Mutations in a nanobody designed against a DUF6593 domain-containing protein

The target was a DUF6593 domain-containing protein from Phanerochaete, with the sequence: MDLIMSHSDPLKTELSTPDGRVLYSVSTPFKLSNCTTKILKYTPNDGVPEPSGSMQEVARINWHSIHPTRIIYNGQIMEVDKFLPRAGRFTDSRTFVGPDGRTYKWELSRAWHLDVDGEQPTTVVKYHYDNIFTRKKARLEVDASALDILDLIVVTWIYMEKTLRDTIAAASAA

The starting nanobody, numbered sequentially along its chain, was: EVQLVESGGGVVQPGGSLRLSCVASRIIVGLRIMAWYRQTPGNQRDWLATIMTSGSTRYADSVKGRFTVSRDNAKNTVYLQMNSLRPEDTALYYCRDWPFGYWGQGTLVTVSS

Co-folded model of the target and the binder:
């Protein structure tokens, strides 16, 4: 399944199914410090057509300059360094243990992709940047085997992508 | 404070069956990802089964086809049905509110001839 982004900014975008239905709304109101990104999921009422359903917050990210960044997921506070630790001292890759007991790893090639632990890792998510020459929008490509953790994929990808873009921006300003 | 109380453990012969219960307080189990683990002496806790908020289930290979996780939202309870029990299933069994729920005291399952 593809989740198609309305905007390339991971902090301010909508993620839509291929048939054009908005599934997630991501917003980050401007603040000088301690910004919060909210991830809302559109949940249609049973038997009621969109857009009369409701947006429910499934996650948020509390970005901090002086405290550890935290992800709030289903009302549970997850410190990023505890839930999503770096895979090693010299890598930006991060891992988490999913609700299925498997280890998932965000790896960077041309873009972030999510691999599942094993002797031969299996890729279950790929991020694709937009392509202005083909007019293709950015998207998260999610394998059917990972759809049960889609909310978690979205929130962790936002963390990984913002962190990467901040690193690139800092390097460009030097 | 979230409390999870496991029960239903006991002594059973190989090939037998047990159903474990996990009664929750201060959370609604139907709105959480609930998981079962077991621990043998000297080993880490092993993940066994998970029920997602959607109701979909996942199982470790060691228990697939023998164990079934379910829930009863009216009773705020999660169940683990264990069939075709083997001596290696002898362990202390825990439920958990994934990912950072508290560990309770668990319920002991002993499978012996």
């Amino acid at each position: 399944m593809d989740l198609i982004m309305s905007h390339s900014d991971p902090l301010k975008t909508e993620l839509s199914t291929p048939d054009g239905r908005v599934l997630y709304s991501v917003s980050t109101p401007f603040k000088l410090s301690n910004c919060t990104t909210k991830i809302l999921k559109y949940t249609p009422n049973d038997g009621v057509p969109e857009p009369s359903g409701s947006m429910q917050e499934v996650a948020r990210i509390n970005w901090h300059s002086i405290h550890p960044t935290r992800i709030i997921y289903n009302g549970q506070i997850m410190e990023v360094d505890k839930f999503l630790p770096r895979a090693g001292r010299f890598t930006d890759s991060r891992t988490f243990v999913g609700p299925d007991g498997r280890t998932y790893k965000w790896e960077l090639s041309r873009a972030w992709h999510l691999d599942v632990d094993g002797e031969q890792p299996t890729t279950v998510v790929k991020y694709h940047y937009d392509n202005i020459f083909t007019r293709k929008k950015a998207r998260l490509e999610v394998d059917a085997s990972a759809l049960d953790i889609l909310d978690l994929i979205v929130v962790t990808w936002i963390y990984m992508e913002k962190t990467l873009r901040d690193t690139i921006a800092a390097a460009s300003a030097a | 404070e979230v409390q999870l109380v496991e029960s239903g453990g006991g002594v059973v012969q190989p090939g037998g069956s047990l159903r474990l219960s996990c009664v929750a307080s201060r959370i609604i189990v139907g709105l959480r990802i609930m998981a079962w683990y077991r621990q043998t002496p000297g080993n880490q806790r092993d993940w066994l089964a998970t029920i997602m908020t959607s109701g979909s289930t996942r199982y470790a290979d060691s228990v697939k086809g023998r164990f079934t996780v379910s829930r009863d939202n009216a009773k705020n309870t999660v169940y683990l049905q264990m069939n075709s029990l083997r001596p290696e299933d002898t362990a202390l069994y825990y439920c958990r509110d994934w990912p950072f729920g508290y560990w309770g005291q668990g319920t002991l399952v002993t499978v012996s001839s």

All structures and binding effects were predicted computationally rather than measured.

1. The first round changed binder arginine 32 to histidine, serine 56 to tyrosine and phenylalanine 100 to tyrosine. Arg32 had grazed target Asn74 and Gln76, Ser56 had hydrogen-bonded to target Asp148, and Phe100 had rested on target Met78 and Phe83, its backbone bonded to Gln76. With these mutations, the binder was predicted to bind about as tightly. His32 lay against Asn74, Tyr56 traded the hydrogen bond for packing, and Tyr100 kept its predecessor's contacts. The starting design remained the reference.

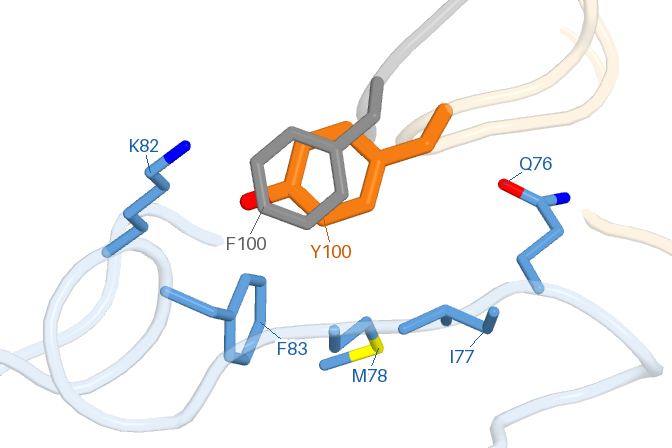
Phenylalanine 100 to tyrosine near target Gln76, Met78 and Phe83, with the old side chain gray, the new one orange and target residues blue. Throughout, dashed lines are the polar contacts of just the one model drawn; the text follows the consensus of the predictions, so the two can differ.

2. Binder serine 56 to isoleucine, tryptophan 98 to threonine and phenylalanine 100 to tyrosine were combined. Trp98, in CDR3, had touched target Tyr73, Phe83, Gly98, Pro99 and Leu152 and hydrogen-bonded to Gln76 and Gly98. Owing to these mutations, the modelled complex weakened greatly, and no reliable pose emerged. Losing the large indole ring was a plausible cause, although it was not tested alone.

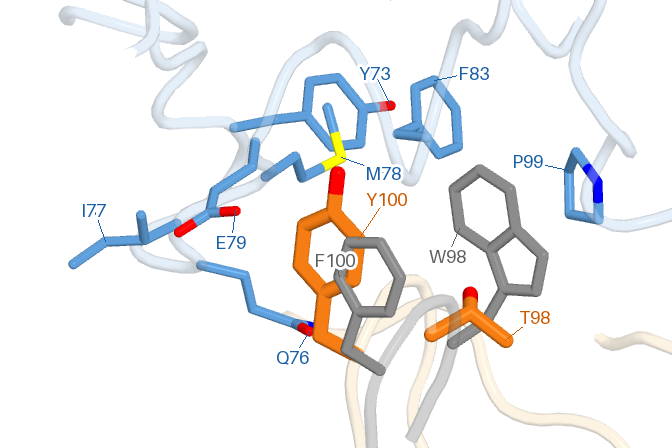
Tryptophan 98 to threonine and phenylalanine 100 to tyrosine, with target Tyr73, Met78, Phe83 and Pro99.

3. Binder isoleucine 33, a CDR1 residue lying against target Pro99, was changed to leucine. The predicted verdict was reduced binding. The variant could not be placed with confidence, but since the two residues are isomers, side-chain shape probably mattered.

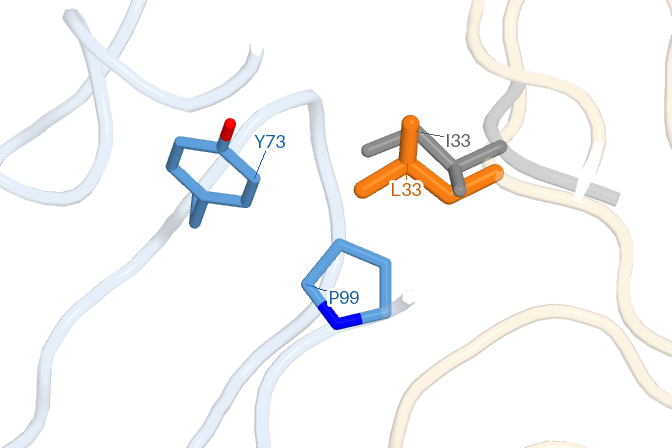
Isoleucine 33 to leucine, with target Tyr73 and Pro99.

4. Binder arginine 32, which only brushed target Asn74 and Gln76, was changed to threonine. The sequence containing this mutation was predicted to bind far more loosely, with no dependable pose. Such light contacts did not explain the loss. As histidine had been tolerated in round 1, the short, branched threonine may have disturbed CDR1 itself.

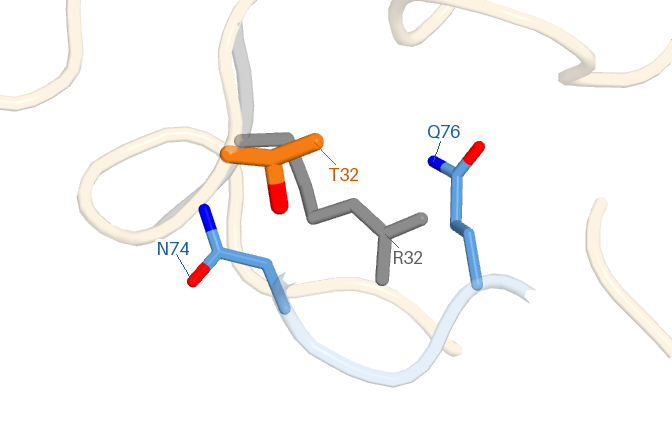
Arginine 32 to threonine, with target Asn74 and Gln76.

5. Binder phenylalanine 100, seated on target Met78 and Phe83, was changed to methionine. With this mutation, the binder was predicted to bind much more tightly, and it became the reference. Met100 kept both contacts and the backbone bond to Gln76. Binder Asp97 and Gly101 gained backbone bonds to Gln76, and binder Pro99 reached target Tyr73, while Ser56 lost its bond to Asp148 and Trp98 left Tyr73. The same gains had appeared in round 1 without benefit, so the likelier explanation was that a flexible hydrophobic chain fitted this patch better than a rigid ring.

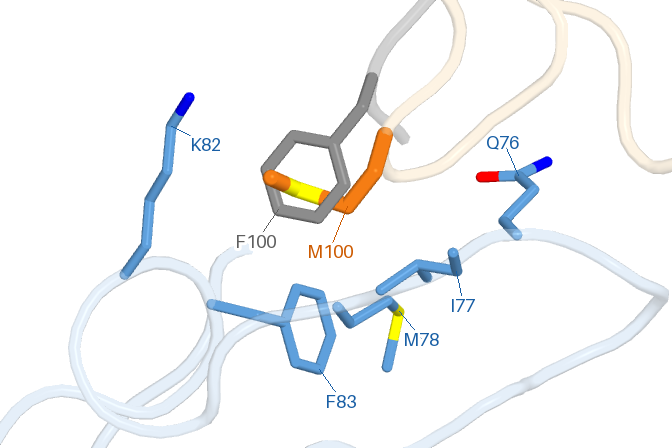
Phenylalanine 100 to methionine, with target Gln76, Met78 and Phe83.

6. This round changed binder arginine 32 to glutamine, serine 56 to tyrosine and proline 99 to glutamine. In the reference, Arg32 bonded to the backbone of target Asn74, Ser56 skimmed target Asp148, and the proline nestled against target Tyr73, Met78 and Phe83. Owing to the three mutations, the computed complex weakened sharply and its geometry became uncertain. A polar amide may have suited the proline's hydrophobic surroundings poorly, but the effects could not be separated.

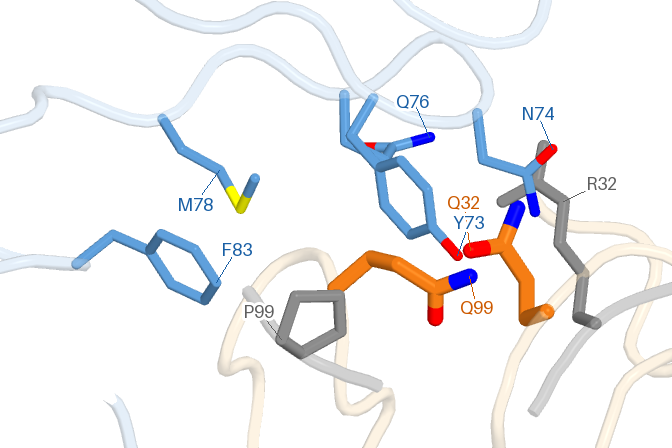
Proline 99 to glutamine and arginine 32 to glutamine, with target Tyr73, Asn74, Met78 and Phe83.

7. Binder methionine 52 to histidine, aspartate 97 to asparagine and proline 99 to threonine were introduced together. Met52 had touched target Pro99 and Asp148, Asp97 had hydrogen-bonded to target Gln76, and the binder's proline had occupied the same hydrophobic patch. The computed verdict was greatly reduced binding, without a trustworthy pose. Two nonpolar contact residues had become more polar, which may have contributed, though no single mutation could be blamed.

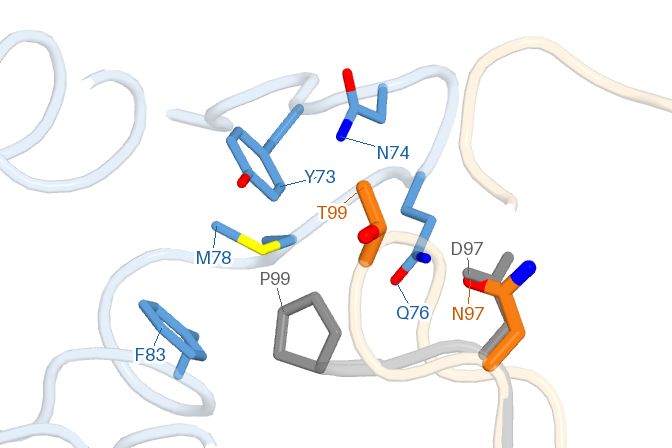
Proline 99 to threonine and aspartate 97 to asparagine, with target Tyr73, Gln76, Met78 and Phe83.

8. Binder isoleucine 33, now in light contact with target Tyr73, Pro99, Asp148 and Ile149, was changed to valine. The resulting sequence bound far more loosely in the prediction. Val33 grazed Tyr73, Asn74 and Pro99 but no longer reached Asp148 or Ile149. Binder Asp97 lost its backbone bond to Gln76, and new polar contacts from binder Arg58, including a salt bridge to Asp148, did not compensate. Together with round 3, this suggested that both the length and the branching of isoleucine were needed.

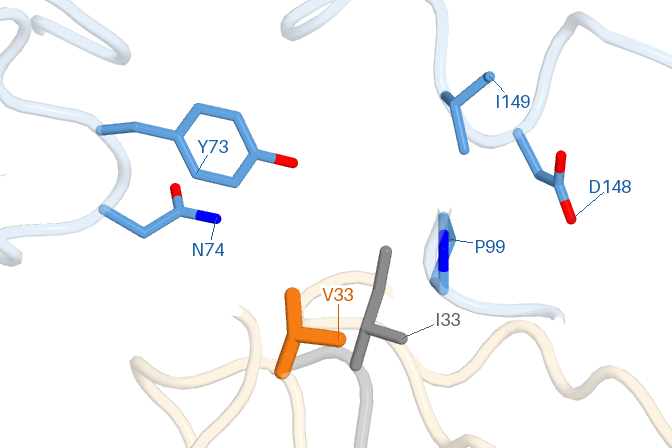
Isoleucine 33 to valine, with target Tyr73, Asn74, Pro99, Asp148 and Ile149.

9. Binder proline 99, set against target Tyr73, Met78 and Phe83, was changed to lysine. With this mutation, the binder was expected to bind much less tightly, and no convincing arrangement was found. Lysine would have brought a charge into a hydrophobic patch and removed the ring that restrained the CDR3 backbone.

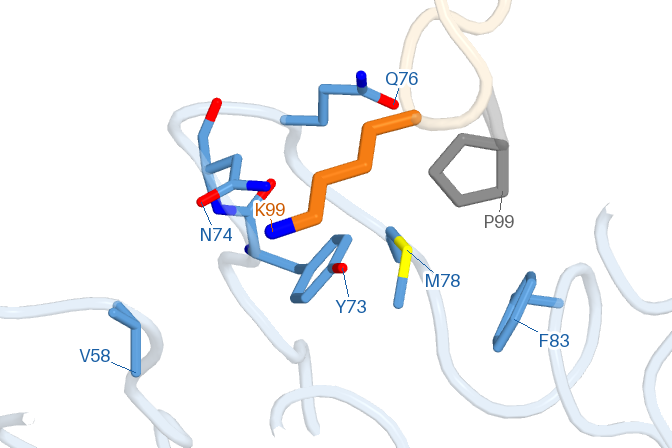
Proline 99 to lysine, with target Tyr73, Gln76, Met78 and Phe83.

10. From the same setting, binder proline 99 was changed to leucine. Owing to this mutation, the predicted complex weakened markedly, again without a settled pose. Hydrophobicity alone therefore seemed insufficient, and proline's compact shape or backbone restraint offered an explanation common to all the replacements tried.

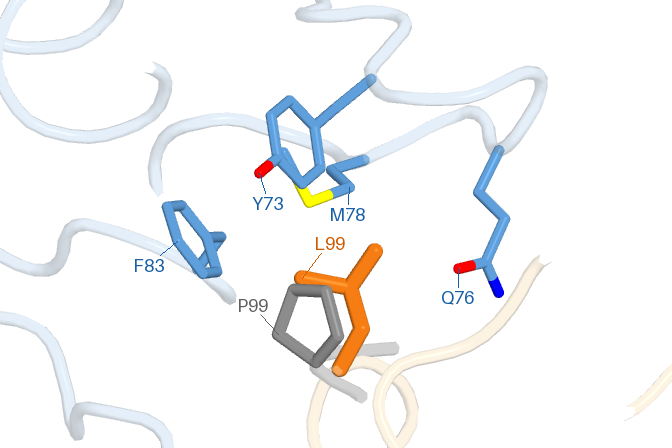
Proline 99 to leucine, with target Tyr73, Met78 and Phe83.

11. Binder serine 54, a CDR2 residue hydrogen-bonded to target Asp148, was changed to aspartate. The modelled verdict was much reduced binding. Asp54 made no lasting contact with the target, probably because a hydrogen-bond donor had given way to a carboxylate that Asp148 repelled.

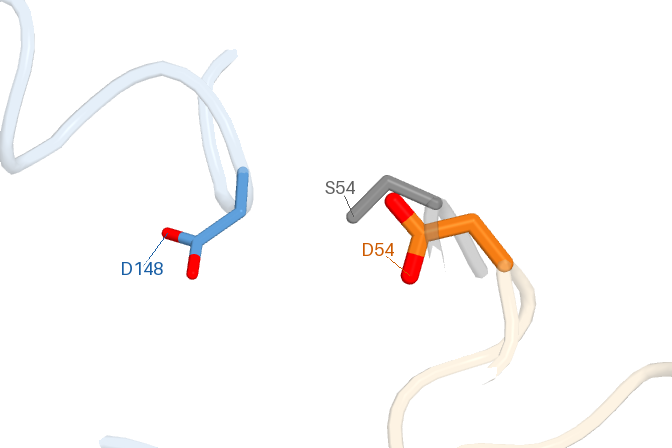
Serine 54 to aspartate, with target Asp148.

12. This round changed binder serine 56 to arginine, glycine 101 to leucine and tyrosine 102 to tryptophan. Ser56 had skimmed target Asp148, Gly101 had made a backbone bond to target Gln76, and Tyr102 had no persistent contact. The sequence containing these mutations was predicted to bind more tightly and became the reference. Arg56 formed a salt bridge with Asp148, Leu101 lay on the target helix at Lys82 and Phe83, and Trp102 just reached Gln76. Binder Trp98 gained contacts with target Phe96 and the Val97 backbone, while binder Asp97 lost its bonds to Gln76. The charge pair and added hydrophobic packing were plausible contributors, but neither was isolated.

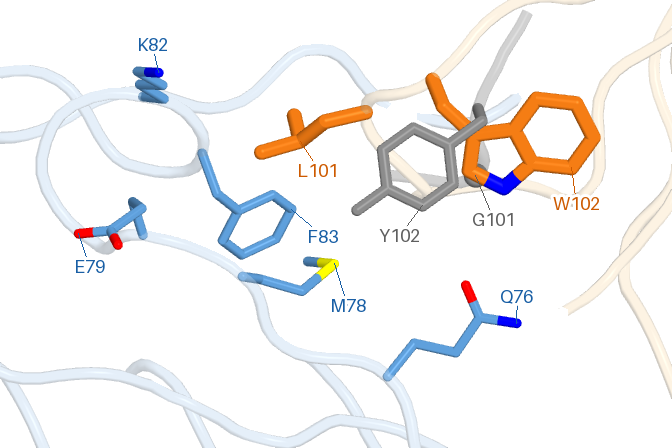
Glycine 101 to leucine and tyrosine 102 to tryptophan, with target Gln76, Lys82 and Phe83.

13. Binder methionine 100, now lying across target Tyr73, Gln76 and Met78, was changed to glutamine. With this mutation, the binder appeared in the model to bind far less tightly. Gln100 made only a backbone bond to Gln76, and binder Trp98 lost its contacts with target Phe96 and Val97. Because glutamine is similar in length, the loss pointed to a need for a nonpolar side chain.

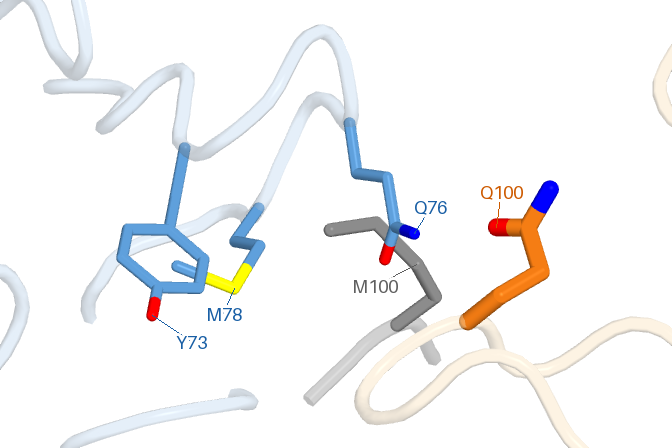
Methionine 100 to glutamine, with target Tyr73, Gln76 and Met78.

14. Binder methionine 100, with the same three neighbours, was changed to threonine. Owing to this mutation, the computed complex weakened substantially. Thr100 touched only target Gln76, and was presumably too short and polar to cover Tyr73 and Met78.

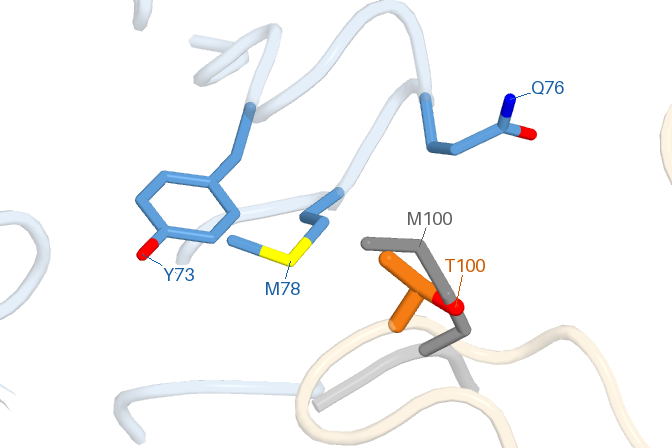
Methionine 100 to threonine, with target Tyr73, Gln76 and Met78.

15. Binder arginine 32 to threonine, isoleucine 33 to tyrosine and proline 99 to tyrosine were combined. Arg32 had touched target Asn74, Ile33 target Pro99, and the binder's proline target Tyr73, Phe83 and Leu152. The predicted verdict was greatly reduced binding, and the pose was unresolved. Each position had already proved sensitive to a single mutation, so any of the three could have contributed.

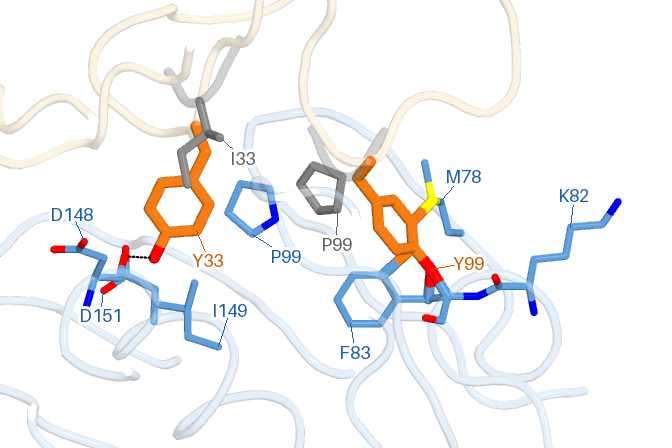
Proline 99 to tyrosine and isoleucine 33 to tyrosine, with target Met78, Phe83, Pro99 and Ile149.

The best design came from round 12 and carried Arg56, Met100, Leu101 and Trp102. It was predicted to bind far better than the starting nanobody, with a confidently modelled interface, and its sequence was: EVQLVESGGGVVQPGGSLRLSCVASRIIVGLRIMAWYRQTPGNQRDWLATIMTSGRTRYADSVKGRFTVSRDNAKNTVYLQMNSLRPEDTALYYCRDWPMLWWGQGTLVTVSS

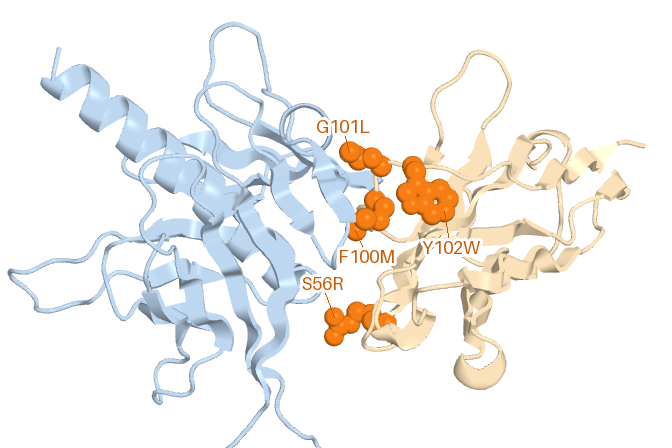
The final complex, with the target pale blue, the binder pale orange and side chains differing from the start as orange spheres.

The predictions favored a hydrophobic CDR3 over target Tyr73, Met78, Phe83 and Leu152. There, the binder was best served by tryptophan at 98, proline at 99 and flexible, nonpolar methionine at 100, the only gain traced to a single mutation. Leucine at 101 extended this packing to the helix, although its benefit was seen only in combination. The target's Pro99 loop was held by binder Ile33, Trp47, Thr50 and Met52, with hydrogen bonds to its backbone from Trp47 and Thr50. Near target Asp148, the predictions favored a donor or positive charge, as in binder Ser54 and Arg56. They disfavored an acid at binder position 54, polar residues at 100, threonine at 32, and every tested replacement of binder Ile33 or Pro99, even conservative ones.